# Designing a nanobody against a YciI family protein

The target is a YciI family protein from Luteolibacter.

Target sequence: MQFVLLIIHADPARWNSLTTDQRNEVHEACGVWHQELVDKGVAVHAVGLQAPDTTTVVRQKSGSVIVTDGPFSESKEVIGGFEIIDCASKEEAIAIAGRFPALDAGAVIEVRPTVTGPCKD

Starting nanobody, numbered sequentially along the chain: DVQLQASGGGSVQAGGSLRLSCVASQNVDKFYYLGWYRQVPGSQRERVALIGFDSTNYAGSVEGRFTISRDNAKNSIYLQMNNLKPEDSAVYYCRASFLDSYWGQGTQVTVSS

Predicted starting complex, target first:
């Protein structure tokens, strides 16, 4: 079964309260966590995203395509990346997400199962 | 506030075995990962073995000879070292990761030819 683990930077104040050494340790530990998923054959794909100020929004308005800079939402909660995993159950996906070290440093994970096939079955 | 106590070092002939132990002051399953490192005088500390939740990783020079393991009931990790070589002589340190890096005191391993 495939799940998206959507990594959200939900608490920038918590992240900013850490020392440089603590931030480096969290990053190293996230690398170990990811490598465990690779070694177990659970990791399908992983992508980190650049800061929200690199975002471009594309939408339709009055029959025209409109392109604007900046994030779609002005939310303080920022998507930082995602991991796609293939594991036996949602319970396993939740357990994997629960071991993500950055949860202690202001991150949150949304665990969402994927649909089968393209946009619709 | 996390303390790690490493032990089990000693002197052994080449081809011999030793088992290192590291006891933590807290439950070892709270840590992101744990590991063993070693250092000879004048060199950088080198990673020997890591244990995460579901996996282990070894330096190429020790793979097939060393085994890292964990006993959560005893708040401990171990390094079983088999077929020891003179090149394995070093001070061995255990490490635990949780927001910070925590290090044990070293234990000396000496392998004579």
């Amino acid at each position: 079964m495939q799940f998206v683990l959507l990594i959200i930077h939900a608490d920038p104040a918590r992240w900013n309260s850490l020392t440089t050494d603590q931030r480096n340790e969290v990053h190293e530990a996230c690398g170990v966590w990811h490598q465990e998923l690779v070694d177990k054959g659970v990791a399908v794909h992983a992508v980190g995203l650049q800061a929200p100020d690199t975002t471009t929004v594309v939408r339709q308005k009055s029959g025209s395509v409109i392109v604007t800079d900046g994030p779609f939402s002005e939310s303080k909660e920022v998507i930082g990346g995602f991991e796609i995993i293939d594991c036996a159950s949602k319970e396993e996906a939740i357990a994997i997400a629960g071991r993500f070290p950055a949860l202690d440093a202001g991150a949150v994970i949304e665990v969402r199962p994927t649909v089968t096939g393209p946009c619709k079955d | 506030d996390v303390q790690l106590q490493a032990s089990g070092g000693g002197s052994v002939q080449a081809g011999g075995s030793l088992r290192l132990s590291c006891v933590a002051s807290q439950n070892v399953d709270k840590f992101y990962y744990l590991g063993w490192y070693r250092q000879v005088p004048g060199s950088q500390r080198e990673r020997v073995a890591l244990i995460g939740f579901d996996s282990t990783n070894y330096a190429g020079s020790v793979e097939g000879r060393f085994t890292i393991s964990r006993d959560n009931a005893k708040n401990s990790i171990y390094l079983q070292m088999n077929n020891l070589k003179p090149e394995d002589s070093a001070v061995y340190y255990c490490r635990a990761s949780f927001l910070d890096s925590y290090w044990g005191q070293g234990t000396q391993v000496t392998v004579s030819s």

Every structure and binding effect described here is predicted by computation rather than measured.

## Candidate 1

The mutation is asparagine 57 to arginine, in the binder's CDR2, where the asparagine makes no lasting contact with the target. The change is predicted to boost binding, and the candidate becomes the running best. Arg57 lies against the target's Gln35 and forms a salt bridge with its Asp39, while the binder's Leu50 now meets the target's Val32. The longer, positive side chain probably reaches a negative charge that asparagine leaves unused.

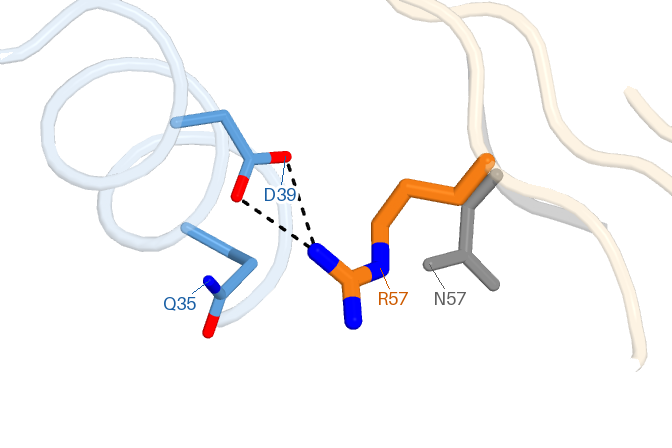
Asparagine 57 to arginine, with the old side chain in gray, the new one in orange and the target's Gln35 and Asp39 in blue. Dashes in these pictures mark polar contacts in a single prediction; the text follows the consensus of the predictions, so the two can differ.

## Candidate 2

In CDR3, aspartate 100 changes to asparagine. The aspartate rests against the target's Gln22 and hydrogen bonds to it. Computed binding is essentially unchanged, so the running best stays. Asn100 only grazes the target's Gln22 and Glu25, suggesting that neither the charge nor the hydrogen bond contributes much here.

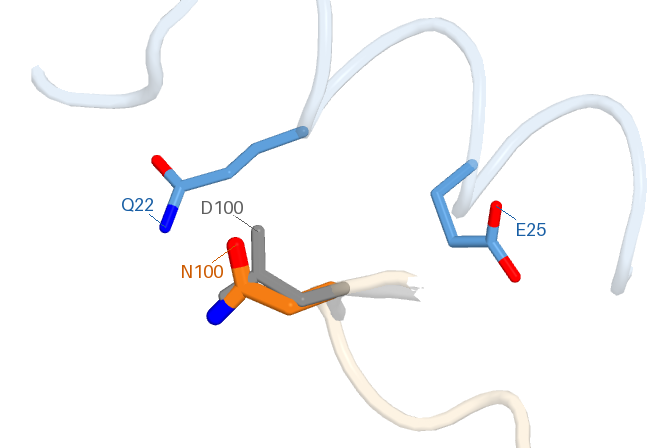
Aspartate 100 to asparagine, near the target's Gln22 and Glu25.

## Candidate 3

This candidate combines tyrosine 32 to tryptophan in CDR1, phenylalanine 53 to tyrosine in CDR2, and aspartate 100 to asparagine. Tyr32 touches the target's Ala29, Pro101 and Asp104, hydrogen bonding to Asp104 and the Pro101 backbone. Phe53 leans on the target's Arg99 and makes a backbone hydrogen bond to Glu36, while Asp100 bonds to the target's Gln22.

The candidate scores above the running best, and all three mutations carry forward. Trp32 gives up the bond to Pro101 but keeps the other contacts and extends to the target's Glu25 and Val26. Tyr53 behaves like phenylalanine, and Asn100 makes only glancing contact. The binder's framework Arg47 gains a salt bridge with the target's Glu28, while its Leu99 leaves the target's Asp104. Tryptophan's broader ring is a plausible source of the gain, though its effect is not isolated.

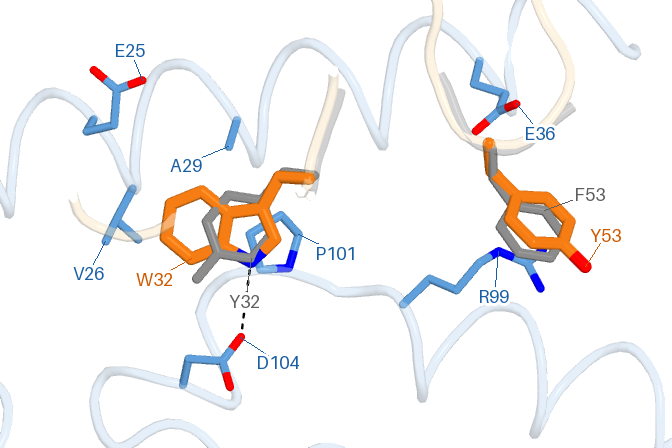
Tyrosine 32 to tryptophan and phenylalanine 53 to tyrosine, with the target's Glu25, Val26, Ala29, Glu36, Arg99, Pro101 and Asp104.

## Candidate 4

The mutations are tryptophan 32 to leucine, tyrosine 33 to methionine and serine 55 to lysine. Trp32 covers the patch just described. Its CDR1 neighbor Tyr33 lies across the target's Glu28, Ala29 and Val32 and hydrogen bonds to Glu28, while Ser55 in CDR2 bonds to the target's Glu36.

Computed binding goes down sharply, and the candidate is set aside. The model finds no reliable placement for the binder, so there are no new contacts to read. Losing adjacent aromatic rings may remove much of the fit to the target's helix, but the lysine could also contribute.

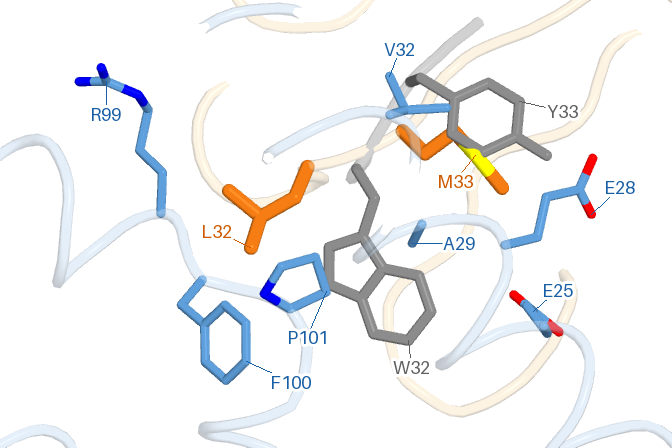
Tryptophan 32 to leucine and tyrosine 33 to methionine, with target residues including Glu25, Glu28, Ala29, Val32 and Pro101.

## Candidate 5

Tyrosine 33 to methionine now comes with two CDR3 mutations, arginine 95 to leucine and serine 101 to proline. Tyr33 covers the target's Glu28, Ala29 and Val32, Arg95 forms salt bridges with its Glu25 and Glu28, and Ser101 brushes its Glu25.

This candidate is predicted to bind far worse, and the running best stands. Its position on the target is again uncertain. Leucine cannot pair with the glutamates, methionine lacks a flat ring, and proline restricts the loop backbone. Any of these could be responsible.

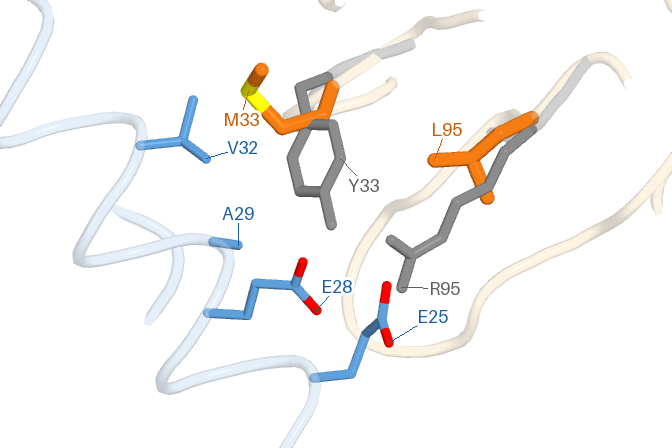
Tyrosine 33 to methionine and arginine 95 to leucine, overlaid on the earlier design's pose beside the target's Glu25, Glu28, Ala29 and Val32.

## Candidate 6

The single mutation is tyrosine 53 to glutamate. The tyrosine rests on the target's Arg99 and makes a backbone hydrogen bond to its Glu36. The change is predicted to diminish binding and is not kept. Glu53 still touches Arg99 but forms no salt bridge, and the bond to Glu36 disappears. The binder's Tyr33 and Arg47 also lose contacts with the target's Glu28. A ring probably suits the flat end of the arginine better than an acid does, particularly with the negative Glu36 nearby.

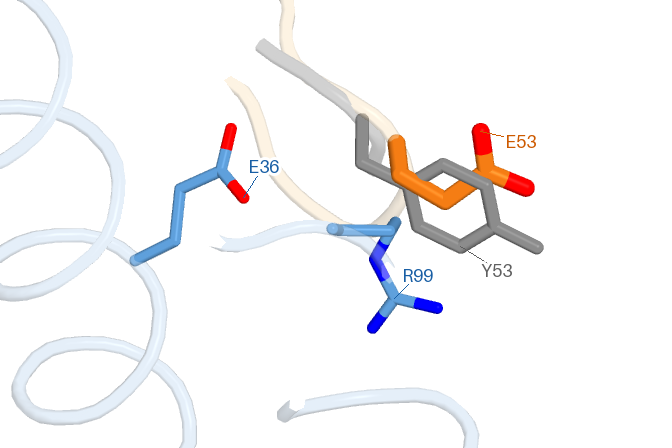
Tyrosine 53 to glutamate, beside the target's Glu36 and Arg99.

## Candidate 7

Leucine 99 to glutamine alters a CDR3 residue that sits against the target's Leu18. The candidate scores below the running best and is dropped. Gln99 merely skims the target's Arg14, Gln22, Glu25 and Asp104. It seems to surrender a nonpolar contact without finding a hydrogen bond in return.

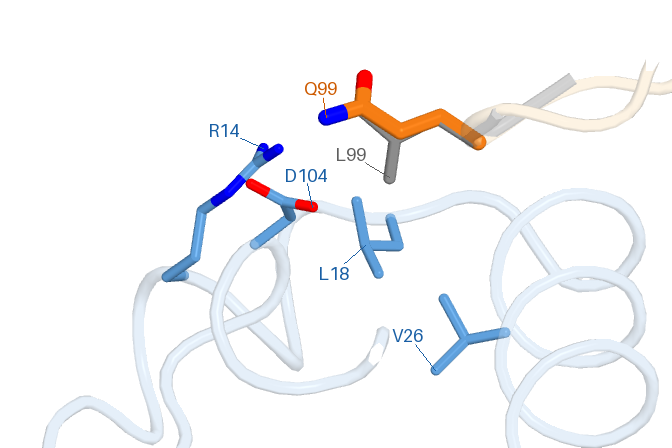
Leucine 99 to glutamine, among the target's Arg14, Leu18, Val26 and Asp104.

## Candidate 8

In CDR2, aspartate 54 changes to tryptophan. The aspartate forms a salt bridge with the target's Lys40 and a backbone hydrogen bond to its Glu36, whose negative charge lies close to the aspartate's own.

Computed binding goes up, making this the running best. Trp54 keeps the backbone bond and spreads over the target's Glu36, Lys40, Ile96 and Arg99. The binder's Asp29 and Phe31 gain backbone hydrogen bonds to the target's Arg99, and its Ser55 shifts from lying against Glu36 to bonding with Asp39. Burying more surface and removing the repulsion apparently outweigh the lost salt bridge. Even charged target residues offer carbon chains for a ring to cover.

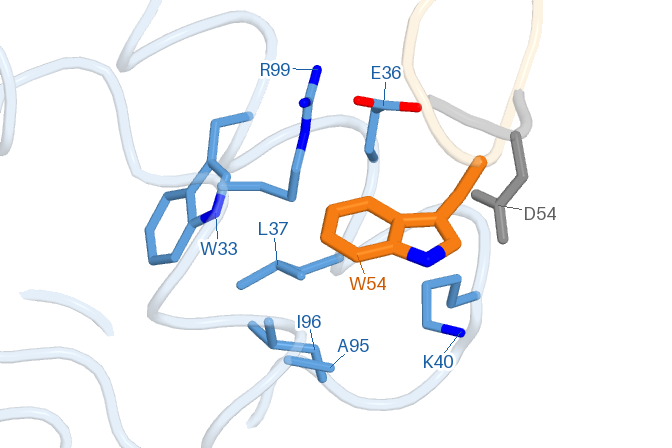
Aspartate 54 to tryptophan, with the target's Trp33, Glu36, Leu37, Lys40, Ala95, Ile96 and Arg99.

## Candidate 9

Tyrosine 53 to arginine is paired with arginine 57 to glycine. Tyr53 contacts the target's Glu36 and Arg99, and Arg57 its Gln35 and Asp39. The pair is predicted to diminish binding greatly, so neither is retained.

Gly57 has no lasting contact with the target. Arg53 keeps the tyrosine's contacts, but the binder's Asp29 and Phe31 lose their bonds to the target's Arg99, and its Tyr33 no longer rests on Glu28. Trp54's added contacts with the target's Trp33 and Leu37 do not compensate. Both the missing salt bridge at 57 and a positive charge beside Arg99 are likely costs.

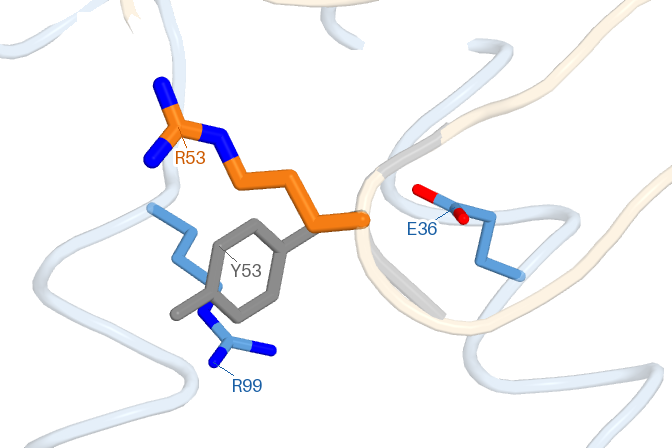
Tyrosine 53 to arginine, beside the target's Glu36 and Arg99.

## Candidate 10

Here tyrosine 53 to arginine accompanies serine 55 to glutamate. Tyr53 leans on the target's Arg99, and Ser55 hydrogen bonds to its Asp39. Both make backbone bonds to the target's Glu36.

The candidate scores far below the running best and is discarded. Glu55 sits against the target's Glu36, Asp39 and Lys40, without the bond to Asp39. Arg53 stays on the target's Arg99, which again loses its bonds to the binder's Asp29 and Phe31. Each mutation puts like charges together, a plausible penalty, although their shares cannot be separated.

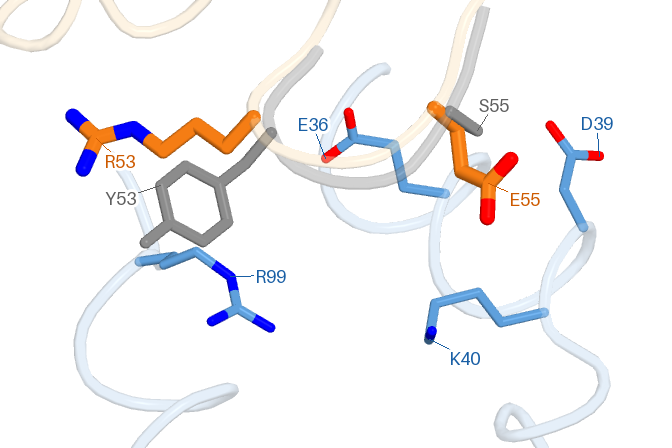
Serine 55 to glutamate and tyrosine 53 to arginine, with the target's Glu36, Asp39, Lys40 and Arg99.

## Candidate 11

The mutations are tyrosine 33 to serine, leucine 50 to isoleucine and arginine 57 to asparagine. Tyr33 and the CDR2 residue Leu50 both touch the target's Val32, with Tyr33 also covering Glu28 and Ala29. Arg57 pairs with the target's Asp39.

Computed binding goes down steeply, leaving the running best in place. No dependable arrangement of the complex emerges. The starting design has a defined interface with Asn57, so that reversal alone seems an insufficient explanation. The lost ring at 33 is a likely contributor, though isoleucine may also fit poorly.

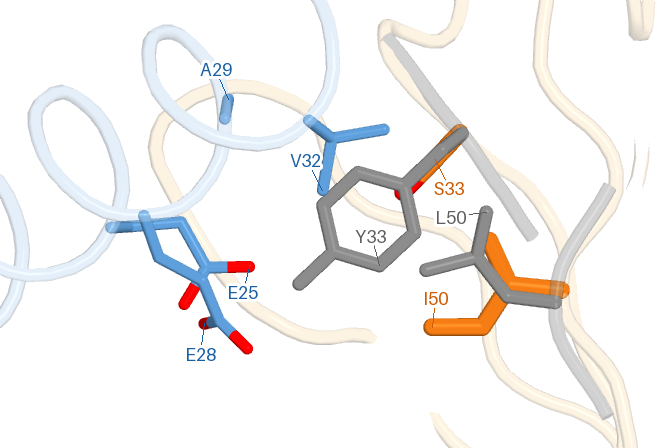
Tyrosine 33 to serine and leucine 50 to isoleucine, near the target's Glu25, Glu28, Ala29 and Val32.

## Candidate 12

Leucine 99 to isoleucine reshapes the side chain touching the target's Leu18. The candidate scores level with the running best and is not adopted. Ile99 rests on the target's Gln22 instead. Compared with the glutamine result, this suggests that nonpolar character matters more here than exact shape.

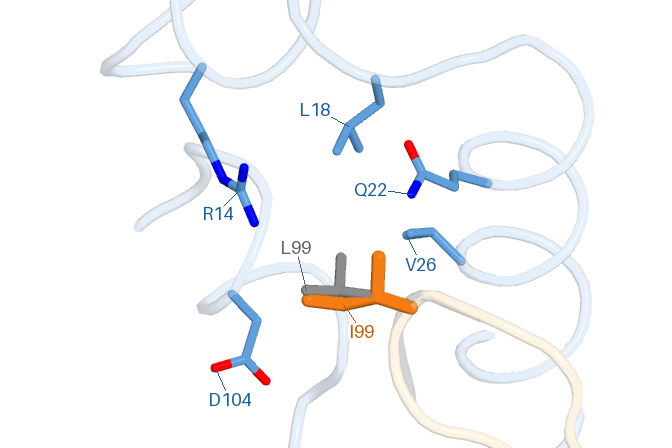
Leucine 99 to isoleucine, among the target's Arg14, Leu18, Gln22, Val26 and Asp104.

## Candidate 13

This candidate joins tyrosine 33 to phenylalanine with tyrosine 53 to histidine. Tyr33 hydrogen bonds to the target's Glu28 and covers Ala29 and Val32, while Tyr53 contacts the target's Glu36 and Arg99.

It is predicted to bind better and becomes the running best. Phe33 covers the same surface without the hydrogen bond, and His53 preserves the tyrosine's contacts. The binder's Asp29 adds a salt bridge with the target's Arg99 as Phe31 loses its bond there, and Trp54 reaches the target's Trp33. The hydroxyl at 33 thus appears dispensable. The smaller ring at 53 may let its neighbors settle more closely, but neither mutation can be credited alone.

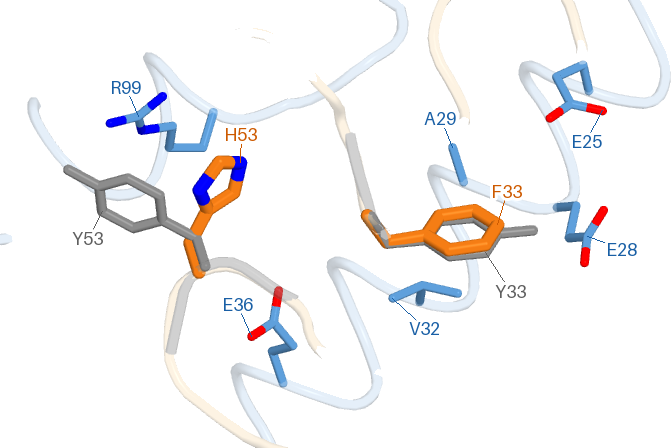
Tyrosine 33 to phenylalanine and tyrosine 53 to histidine, with the target's Glu25, Glu28, Ala29, Val32, Glu36 and Arg99.

## Candidate 14

Leucine 99 to phenylalanine enlarges a residue that now only skims the target around Leu18, Val26 and Asp104. Computed binding holds steady, and the running best keeps leucine. Phe99 settles against those residues and the target's Ala105, but the binder's Asn100 loses a hydrogen bond to the target's Gln22 that it has in the running best. The changes may offset each other, or extra bulk may simply add little here.

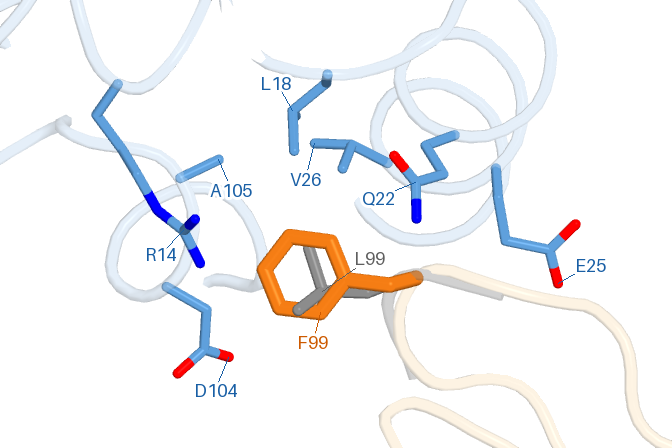
Leucine 99 to phenylalanine, among the target's Arg14, Leu18, Gln22, Glu25, Val26, Asp104 and Ala105.

## Candidate 15

The mutations are tryptophan 54 to glutamine, asparagine 100 to lysine and serine 101 to arginine. Trp54 covers the target's Trp33, Glu36, Lys40, Ile96 and Arg99. Asn100 bonds to the target's Gln22, and Ser101 brushes its Glu25.

The combination is predicted to bind much worse and is not carried forward. Gln54 retains only the backbone bond to Glu36, and the binder's Asp29 loses its hold on the target's Arg99. Lys100 hardly reaches the target, while Arg101 gains a salt bridge with Glu25. That charge pair probably cannot replace the tryptophan's buried surface, an inference consistent with candidate 8.

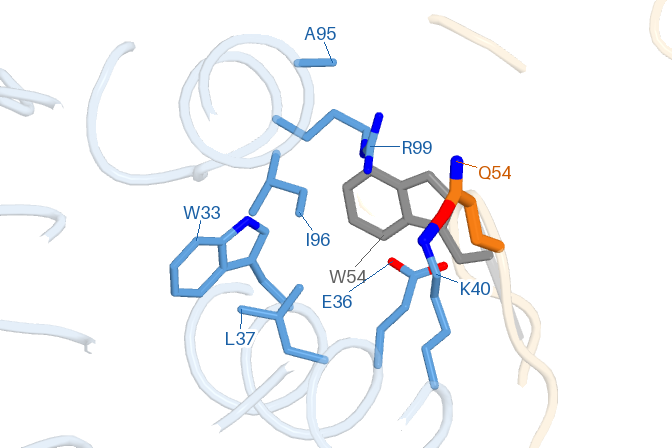
Tryptophan 54 to glutamine, with the target's Trp33, Glu36, Leu37, Lys40, Ala95, Ile96 and Arg99.

## Candidate 16

Within CDR2, glycine 52 changes to asparagine, serine 55 to histidine and arginine 57 to serine. Gly52 grazes the target's Glu36, Ser55 bonds to its Glu36 and Asp39, and Arg57 touches Gln35 and pairs with Asp39.

The candidate scores far below the running best and is set aside. The binder shifts on the target, with Asn52 against Val32, His55 against Gln35 and Ser57 making no stable contact. The binder's Trp32 slides from the target's Glu25 toward Val32 and Trp33, and its Asp29 releases Arg99. Larger residues at 52 and 55 may displace the loop just as its links to Asp39 are removed.

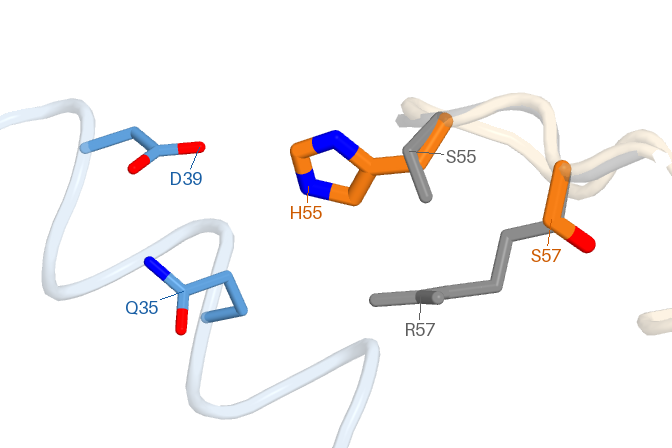
Serine 55 to histidine and arginine 57 to serine near the target's Gln35 and Asp39, with the old binder overlaid on the new pose.

## The final design

Candidate 13 is the overall best. It carries Trp32, Phe33, His53, Trp54, Arg57 and Asn100, has a confidently modelled interface, and is predicted to bind far better than the starting nanobody.

Final sequence: DVQLQASGGGSVQAGGSLRLSCVASQNVDKFWFLGWYRQVPGSQRERVALIGHWSTRYAGSVEGRFTISRDNAKNSIYLQMNNLKPEDSAVYYCRASFLNSYWGQGTQVTVSS

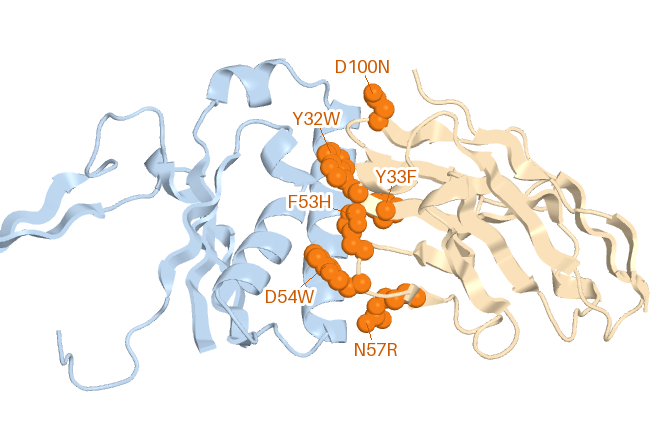
The final complex, with the target in pale blue, the binder in pale orange and the side chains that differ from the start as orange spheres.

## What this target wants from a binder

The predictions favor aromatic rings laid across the target's helices. Binder Trp32 covers the patch around Val26, Ala29 and Pro101, Phe33 covers Glu28, Ala29 and Val32, and Trp54 spans Trp33, Lys40 and Ile96. Binder position 53 suits a neutral ring against the target's Arg99.

They also favor positive partners for the target's acids: binder Arg57 for Asp39, Arg95 for Glu25 and Glu28, and Arg47 for Glu28. Small residues at binder positions 52 and 55 appear to suit the approach to the target's Glu36 and Asp39. Binder position 99 prefers a nonpolar side chain, with little predicted reward for extra size, and position 100 accepts aspartate or asparagine.

The predictions argue against removing the rings at binder positions 32, 33 and 54, placing a charge at 53 or 55, making 99 polar, or giving up Arg57 or Arg95. Many of these warnings rest on combined mutations, so the clearest single-position evidence is for arginine at 57 and tryptophan at 54, and against glutamate at 53 and glutamine at 99.